Changing side chains on a nanobody against UPF0235 protein CL721_02300

The target is UPF0235 protein CL721_02300 from Chloroflexota: MASVSSENFTLKVRVQPRASRNQVDGFEEGVIRLRTTASPTNGQANDGVIALLSDVLGISKSRLTIVRGHSSKNKLVSVATLMEQEVRHRIKTWLEGT

The starting nanobody, numbered sequentially along its chain, is: EVQLVESGGGLVQAGGSLRLSCAASGSIDSDNVMGWYRQAPGKQRVVVASISSKGTITYSNSVKGRFTISRDNAKNTVYLQMNSLKPEDTAVYYCWLRDSSKRRYWGQGTQVTVSS

A model of the two together, with the target as the first chain:
């Protein structure tokens, strides 16, 4: 087995606040764009981001951790147990189906 | 123009079941997605489930195994069978349709209340 980084894949997230609903707007250049009904500077917005990503990626919330940008529209989210290629695939599938 | 009419909401005890229906009328493309969002008091409006005209289904993790979405393409009607209901499922449930041009239409919402 080649040496494997212990780092989880880090997903770049851009949050657009004050939407009428939580949804995925797009995925370009490795950045998933989300709309939320709450301000991204609010802890409830962070819970909403994690919940939406859990649905999109089909993994439990415990596998998702905001590692940077807790009070920012631009967030970095650590994704445990999924490779980047699979993350990209699941996001694209979600966009097509919702 | 598309109109969506929800029915089937109401009050139910925890552990119970409800079946929501949403009928779409108007100019509906054969290639569309229908589904449900919900919004609880003080919470964000979030996806519950969706089903495309081709049969592709998505679920929120919070409802997988308990809710089942289905559709009748001939009637342009989507159904949500909600089993093993929990107080956390209390919300206004909104039917939606996304057409082939990515335009999205919404129903008025139907209240579901799950008492403990």
């Amino acid at each position: 087995m080649a040496s494997v980084s212990s780092e989880n894949f880090t997903l770049k997230v851009r949050v657009q606040p004050r939407a009428s609903r939580n949804q995925v707007d797009g995925f370009e250049e490795g950045v998933i764009r989300l709309r939320t009904t709450a301000s991204p500077t609010n802890g409830q917005a962070n819970d909403g981001v994690i919940a939406l990503l859990s649905d999109v990626l089909g993994i439990s919330k415990s596998r998702l951790t905001i590692v940077r940008g807790h009070s920012s529209k631009n967030k970095l989210v650590s994704v445990a147990t999924l490779m980047e290629q699979e993350v990209r695939h699941r996001i694209k599938t979600w966009l097509e189906g919702t | 123009e598309v109109q969506l009419v929800e029915s089937g909401g109401g009050l139910v005890q925890a552990g119970g079941s409800l079946r929501l229906s949403c009928a779409a009328s108007g100019s509906i493309d054969s290639d569309n997605v229908m589904g449900w969002y919900r919004q609880a008091p003080g919470k964000q409006r979030v996806v519950v489930a969706s089903i495309s005209s081709k049969g592709t289904i998505t679920y929120s993790n919070s409802v997988k195994g308990r809710f089942t979405i289905s559709r009748d393409n001939a009637k342009n009607t989507v159904y949500l069978q909600m089993n093993s209901l929990k107080p956390e499922d209390t919300a206004v449930y909104y039917c939606w349709l996304r057409d082939s041009s990515k335009r999205r239409y919404w129903g008025q919402g139907t209240q579901v209340t799950v008492s403990s």

Nothing here rests on binding measurements, and every structure and effect is a computed prediction.

The first mutant has valine in place of Thr58 and glutamate in place of Tyr59, both in the nanobody's CDR2. Thr58 rests against the target's Trp94, which Tyr59 only grazes. The pair is predicted to weaken binding greatly, and no reliable binding arrangement emerges. A charge may be unwelcome at position 59, but the two changes cannot be judged separately here. The starting design remains the template, meaning the best design so far, from which each mutant is made and against which it is compared.

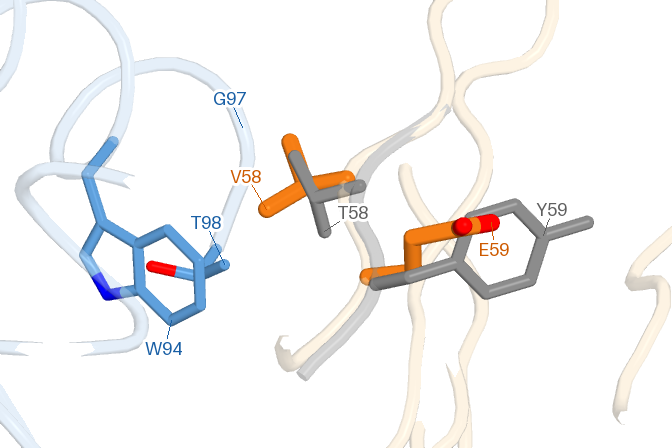
Valine for Thr58 and glutamate for Tyr59 near target Trp94, Gly97 and Thr98, with old side chains in gray, new ones in orange and target residues in blue. Dashes in these pictures mark polar contacts in a single prediction; the text follows the consensus of the predictions, so the two can differ.

The second mutant puts tryptophan in place of Val33 in CDR1, glutamate in place of Thr56 in CDR2 and lysine in place of Arg98 in CDR3. Val33 lies against target Gly97, and Thr56 has no consistent contact. Arg98 hydrogen bonds to the backbone of target Leu95 and Glu96 and leans on target Thr98. This combination is predicted to strengthen binding greatly and becomes the template.

Trp33 now spreads across target Thr93, Glu96 and Gly97, Lys98 keeps the backbone hydrogen bonds, and Glu56 just brushes target His89 and Thr93. Elsewhere, the nanobody's Lys64 gains a hydrogen bond to the backbone of target Gly58, and its Arg104 is no longer close to the like-charged target Arg21, although its Ser60 loses a bond to target Asp55. A broad ring covering more of the target's helix is a plausible contributor, but the gain belongs to the three changes together.

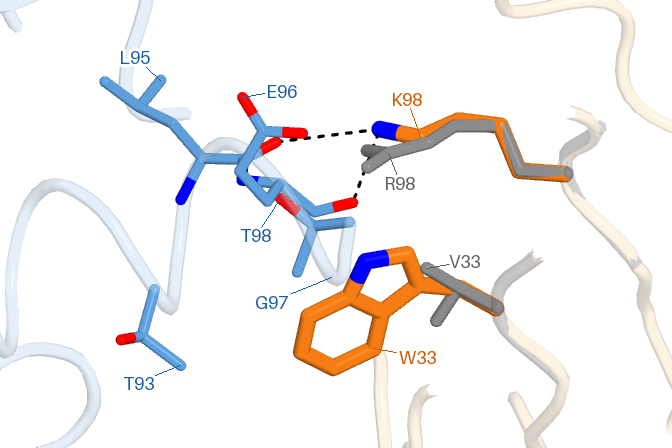
Lysine for Arg98 and tryptophan for Val33, with target Thr93, Leu95, Glu96, Gly97 and Thr98.

Next comes threonine in place of Ser50, a CDR2 residue that hydrogen bonds to the backbone of target Gly97. The change is predicted to strengthen binding, and Thr50 is carried forward. It keeps the bond and also packs against Gly97. Glycine has no side chain to shield its backbone, so the extra methyl group probably fills a little space there while the hydroxyl does the same job as before.

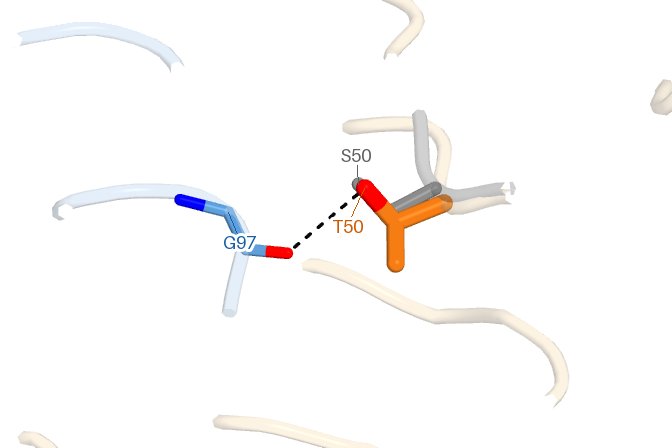
Threonine for Ser50 beside target Gly97.

Another mutant has arginine in place of Tyr59 and methionine in place of Lys98. In this template, Tyr59 lightly touches target Asp55 and Trp94, while Lys98 hydrogen bonds to the backbone of target Leu95, Glu96 and Thr98. The two are predicted to weaken binding sharply, with no convincing complex, and neither is kept. The end of a helix exposes carbonyl oxygens that suit a positive hydrogen bond donor. Methionine has roughly lysine's length but lacks that chemistry, which could explain the loss, though Arg59 may also contribute.

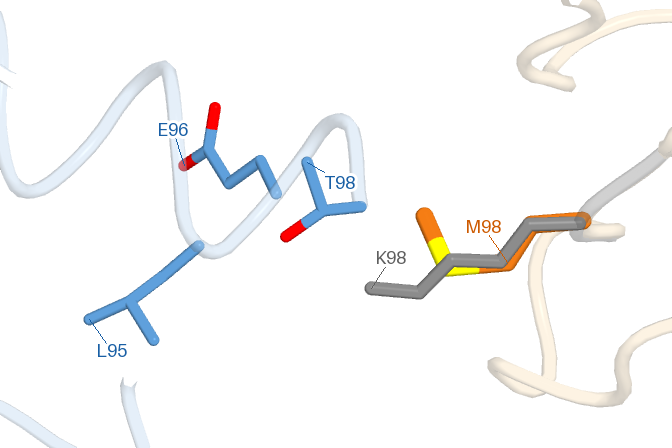
Methionine for Lys98, with target Leu95, Glu96 and Thr98.

The fifth mutant places asparagine at both Trp33 and Thr58. The template's Trp33 covers target Glu96 and Gly97 and hydrogen bonds to the Glu96 backbone, and Thr58 sits on target Trp94. Together the changes are predicted to weaken binding severely, so the template stands. The nanobody has no dependable placement. Asparagine can hydrogen bond but offers little nonpolar surface, so packing could suffer at either position.

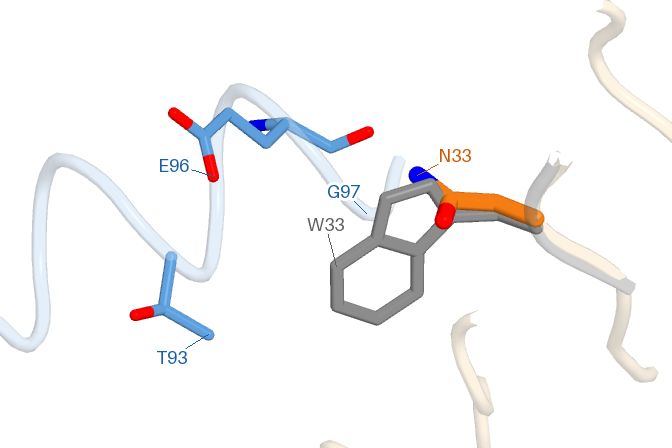
Asparagine for Trp33, with target Thr93, Glu96 and Gly97.

Then there is glutamate in place of Arg104, a CDR3 residue that hydrogen bonds to the backbone of target Thr98. This change alone is predicted to weaken binding greatly, leaving no well-defined complex, and it is dropped. Thr98 ends the target chain as modelled, so the likely explanation is that a negative side chain now faces terminal oxygens to which it cannot donate a hydrogen bond.

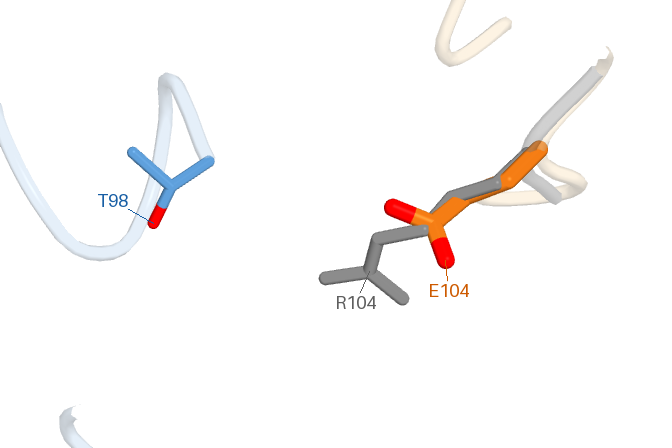
Glutamate for Arg104 near target Thr98.

The following mutant has histidine in place of Arg104, the same partner of the target's Thr98 backbone. It too is predicted to weaken binding by a wide margin and is set aside, with its position on the target uncertain. Histidine can donate a hydrogen bond, but it is shorter than arginine and mostly neutral. Avoiding a negative charge is apparently not enough, and the site seems to need reach, positive charge or both.

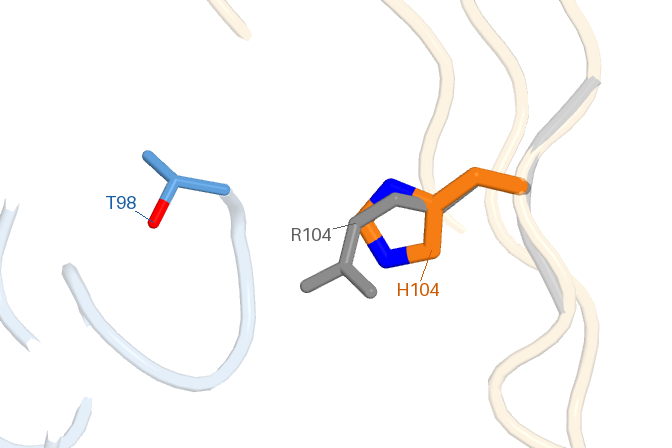
Histidine for Arg104 near target Thr98.

Three CDR2 changes come together next: isoleucine in place of Thr50, aspartate in place of Glu56 and proline in place of Tyr59. Thr50 bonds to and packs against target Gly97, Glu56 lies near the similarly charged target Glu96, and Tyr59 skims target Asp55 and Trp94. The set is predicted to weaken binding heavily and is discarded. No trustworthy arrangement is found. Isoleucine lacks the hydroxyl that both serine and threonine offer to Gly97, and proline could distort the nanobody's strand, so there is more than one possible cause.

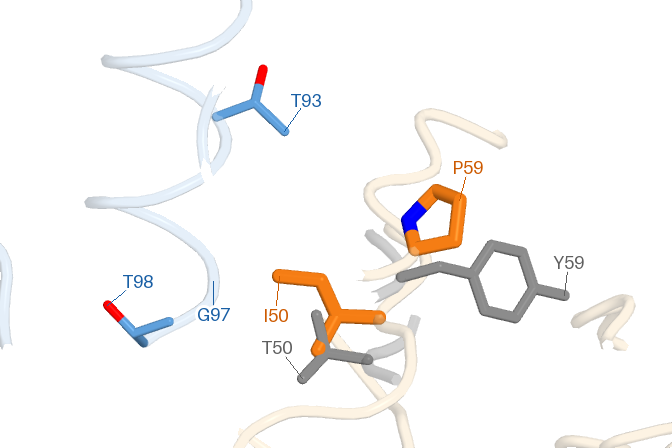
Isoleucine for Thr50 and proline for Tyr59, with target Thr93, Gly97 and Thr98.

The ninth mutant has tyrosine in place of Trp33, whose ring lies over target Glu96 and Gly97 and bonds to the Glu96 backbone. This is predicted to weaken binding, so tryptophan stays. Tyr33 packs on the same residues but does not make the hydrogen bond. The nanobody's Glu56 picks up packing and a hydrogen bond with target Thr93, evidently without making up the difference. The comparison suggests that tryptophan offers something beyond being aromatic, probably its ring NH, its larger surface or both.

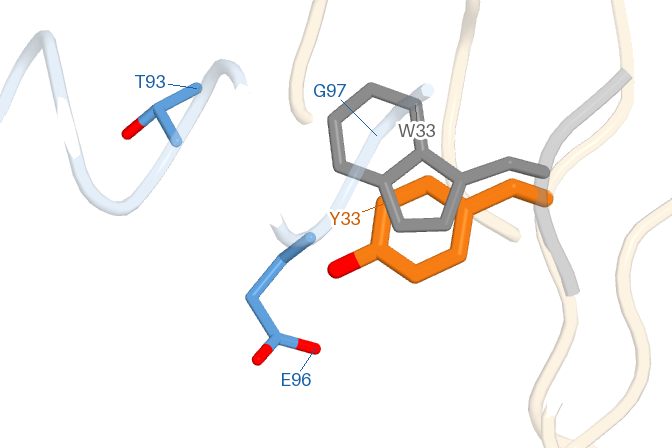
Tyrosine for Trp33, with target Thr93, Glu96 and Gly97.

Now take isoleucine in place of Thr58, valine in place of Tyr59 and serine in place of Arg104. The old residues respectively pack on target Trp94, graze target Asp55 and Trp94, and bond to the backbone of target Thr98. The mutant is predicted to weaken binding greatly and is not kept. The nanobody shifts on the target, so that Ile58 meets target His89 instead, Val59 and Ser104 have no lasting contacts, and Lys64 loses its bond to target Gly58. Given the single changes at position 104, losing arginine may be enough to explain this, which leaves the merits of Ile58 and Val59 unclear.

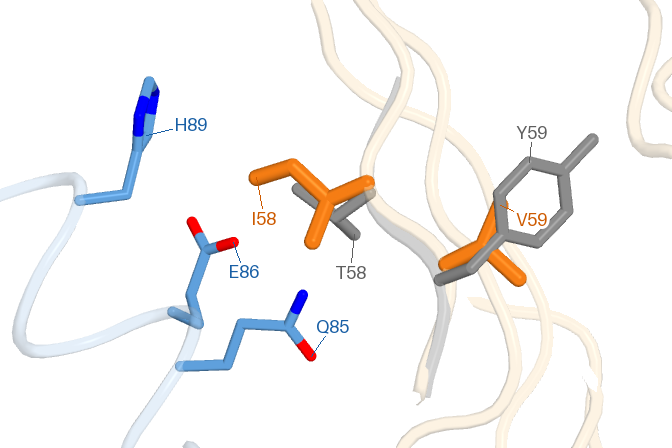
Isoleucine for Thr58 and valine for Tyr59, with target Gln85, Glu86 and His89.

The eleventh mutant combines isoleucine in place of Thr50, glutamate in place of Tyr59 and tyrosine in place of Lys98. Thr50 and Lys98 bond to the target's backbone between Leu95 and Thr98, while Tyr59 sits at the fringe by target Asp55 and Trp94. These changes are predicted to weaken binding drastically, with no credible complex, and the template is unchanged. The mutant gives up a hydroxyl and a positive charge at the helix end and may bring an acid near target Asp55. Any of these could be responsible.

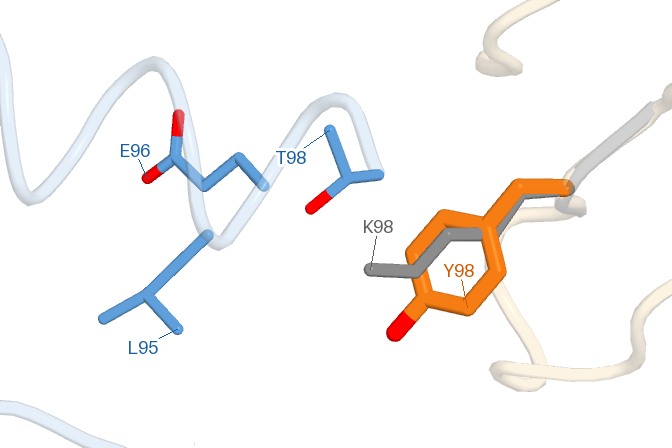
Tyrosine for Lys98, with target Leu95, Glu96 and Thr98.

The next pairing is valine in place of Thr58 and histidine in place of Tyr59. Thr58 packs against target Trp94, and Tyr59 makes only glancing contact with that residue and target Asp55. The pair is predicted to strengthen binding, and both changes join the template.

Val58 packs against target Thr93 as well as Trp94, His59 keeps tyrosine's light contacts, and the nanobody's framework Val47 gains contact with target Thr98. Valine has threonine's shape with a methyl replacing the hydroxyl, which should suit the nonpolar face of a tryptophan, although neither change is tested alone. Val58 is also in the first mutant, so the loss there more likely comes from Glu59, with the caveat that the templates differ.

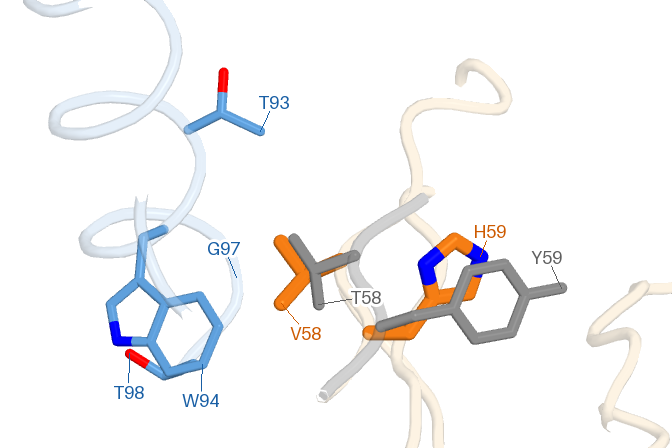
Valine for Thr58 and histidine for Tyr59, with target Thr93, Trp94, Gly97 and Thr98.

On this template, threonine goes in place of both Trp33 and Glu56. Trp33 supplies packing on target Glu96 and Gly97 and a bond to the Glu96 backbone, whereas Glu56 sits near the negative charge of that same target glutamate. The result is predicted to weaken binding greatly, no clear complex forms, and both changes are dropped. Any relief from charge repulsion is probably outweighed by the loss of the large ring.

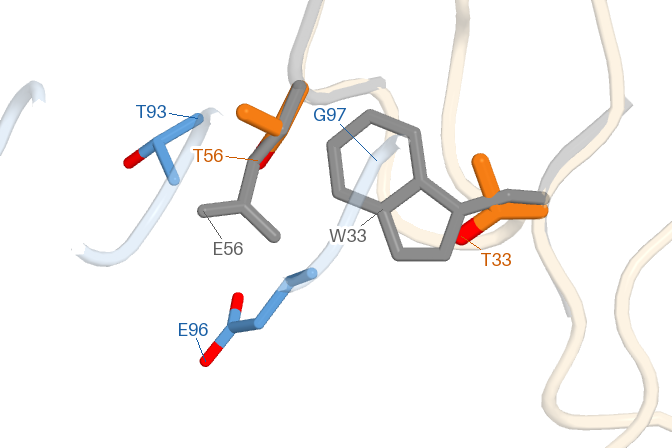
Threonine for Trp33 and for Glu56, with target Thr93, Glu96 and Gly97.

The fourteenth mutant has tryptophan in place of Lys98, which here bonds to the backbone of target Leu95 and Glu96. The change is predicted to weaken binding severely, and lysine is retained. The nanobody no longer has a reliable position. This single change shows that position 98 matters in its own right. A rigid, neutral ring presumably cannot serve the helix-end carbonyls as the flexible, positive lysine and arginine do.

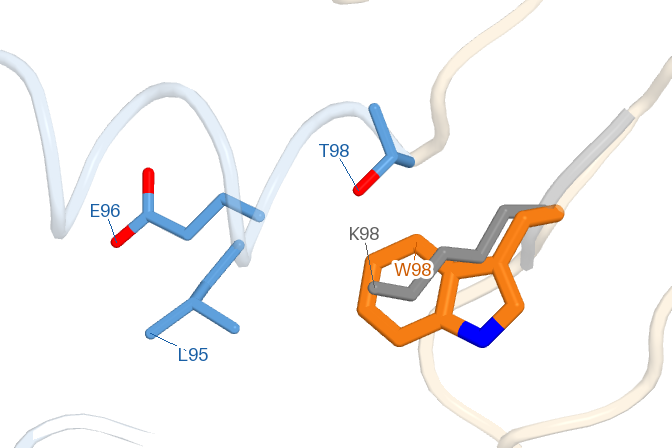
Tryptophan for Lys98, with target Leu95, Glu96 and Thr98.

Another combination is aspartate in place of Trp33, arginine in place of Thr50 and alanine in place of Val58. Trp33 covers target Glu96 and Gly97, Thr50 bonds to the Gly97 backbone, and Val58 rests on target Thr93 and Trp94. It is predicted to weaken binding greatly, gives no settled arrangement and is not adopted. Aspartate may repel target Glu96, arginine may crowd a spot that suits small side chains, and alanine offers less packing surface. Their shares cannot be separated.

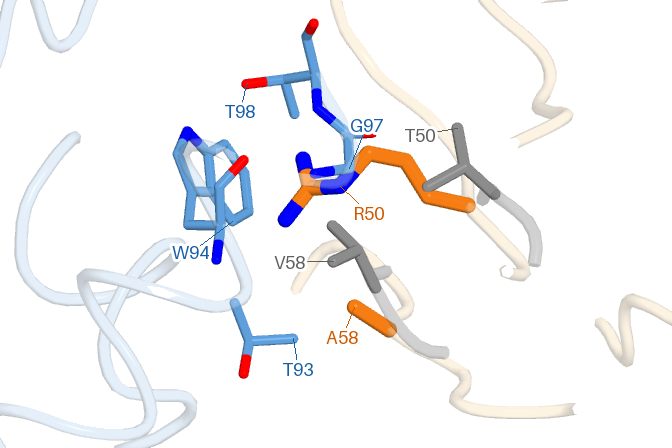
Alanine for Val58 and arginine for Thr50, with target Thr93, Trp94, Gly97 and Thr98.

The sixteenth mutant has phenylalanine in place of Trp33, aspartate in place of Lys98 and glutamine in place of Arg104. The old side chains all hydrogen bond to the target's backbone: Trp33 to Glu96, Lys98 to Leu95 and Glu96, and Arg104 to Thr98. Replacing them is predicted to weaken binding sharply, with no dependable complex, so the template holds. Phenylalanine has no donor, aspartate reverses a charge and glutamine removes one, all of which plausibly work against a site rich in backbone oxygens.

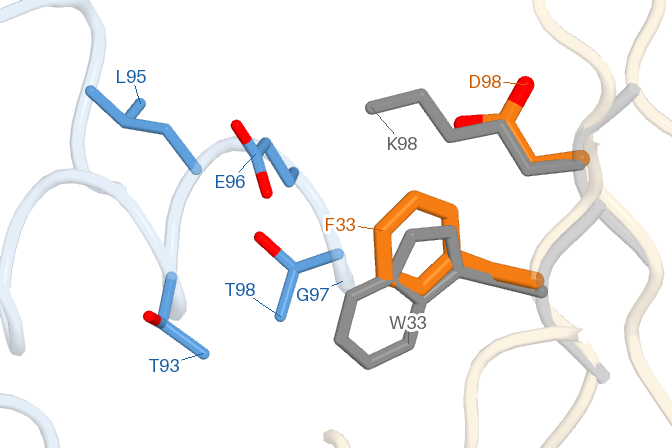
Aspartate for Lys98 and phenylalanine for Trp33, with target Thr93, Leu95, Glu96, Gly97 and Thr98.

The best design overall is the twelfth mutant, carrying Trp33, Thr50, Glu56, Val58, His59 and Lys98. Its interface is modelled with confidence, and its changes are together predicted to strengthen binding greatly over the start. Its sequence is: EVQLVESGGGLVQAGGSLRLSCAASGSIDSDNWMGWYRQAPGKQRVVVATISSKGEIVHSNSVKGRFTISRDNAKNTVYLQMNSLKPEDTAVYYCWLKDSSKRRYWGQGTQVTVSS

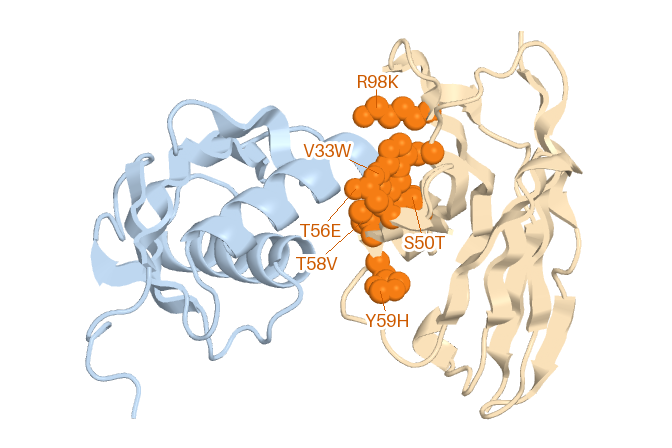
The whole final complex, with the target in pale blue, the nanobody in pale orange and the side chains that differ from the start as orange spheres.

The predictions favor a binder that surrounds the end of the target's C-terminal helix, from Thr93 to Thr98, and offers hydrogen bond donors to its exposed backbone. On the nanobody, that means a long, positive side chain at position 98, arginine at 104, tryptophan at 33 and a small hydroxyl side chain, preferably threonine, at 50. They also favor compact nonpolar packing on target Trp94, supplied here by Val47 and Val58, with histidine or tyrosine at 59. The nanobody's Trp96 rests on target Gly97 and Thr98, and its framework adds contacts through Gln44 to target Arg21 and Asn22 and through Asn61 and Lys64 to the target stretch from Ser54 to Ile59, though none of these positions is varied.

The clearest things to avoid, because single changes show them, are glutamate or histidine at nanobody position 104, tryptophan at 98 and trading Trp33 for tyrosine. Combined changes also argue, less firmly, against small residues at 33, bulky ones at 50, charged ones or proline at 59, and any other loss of positive charge at 98 or 104.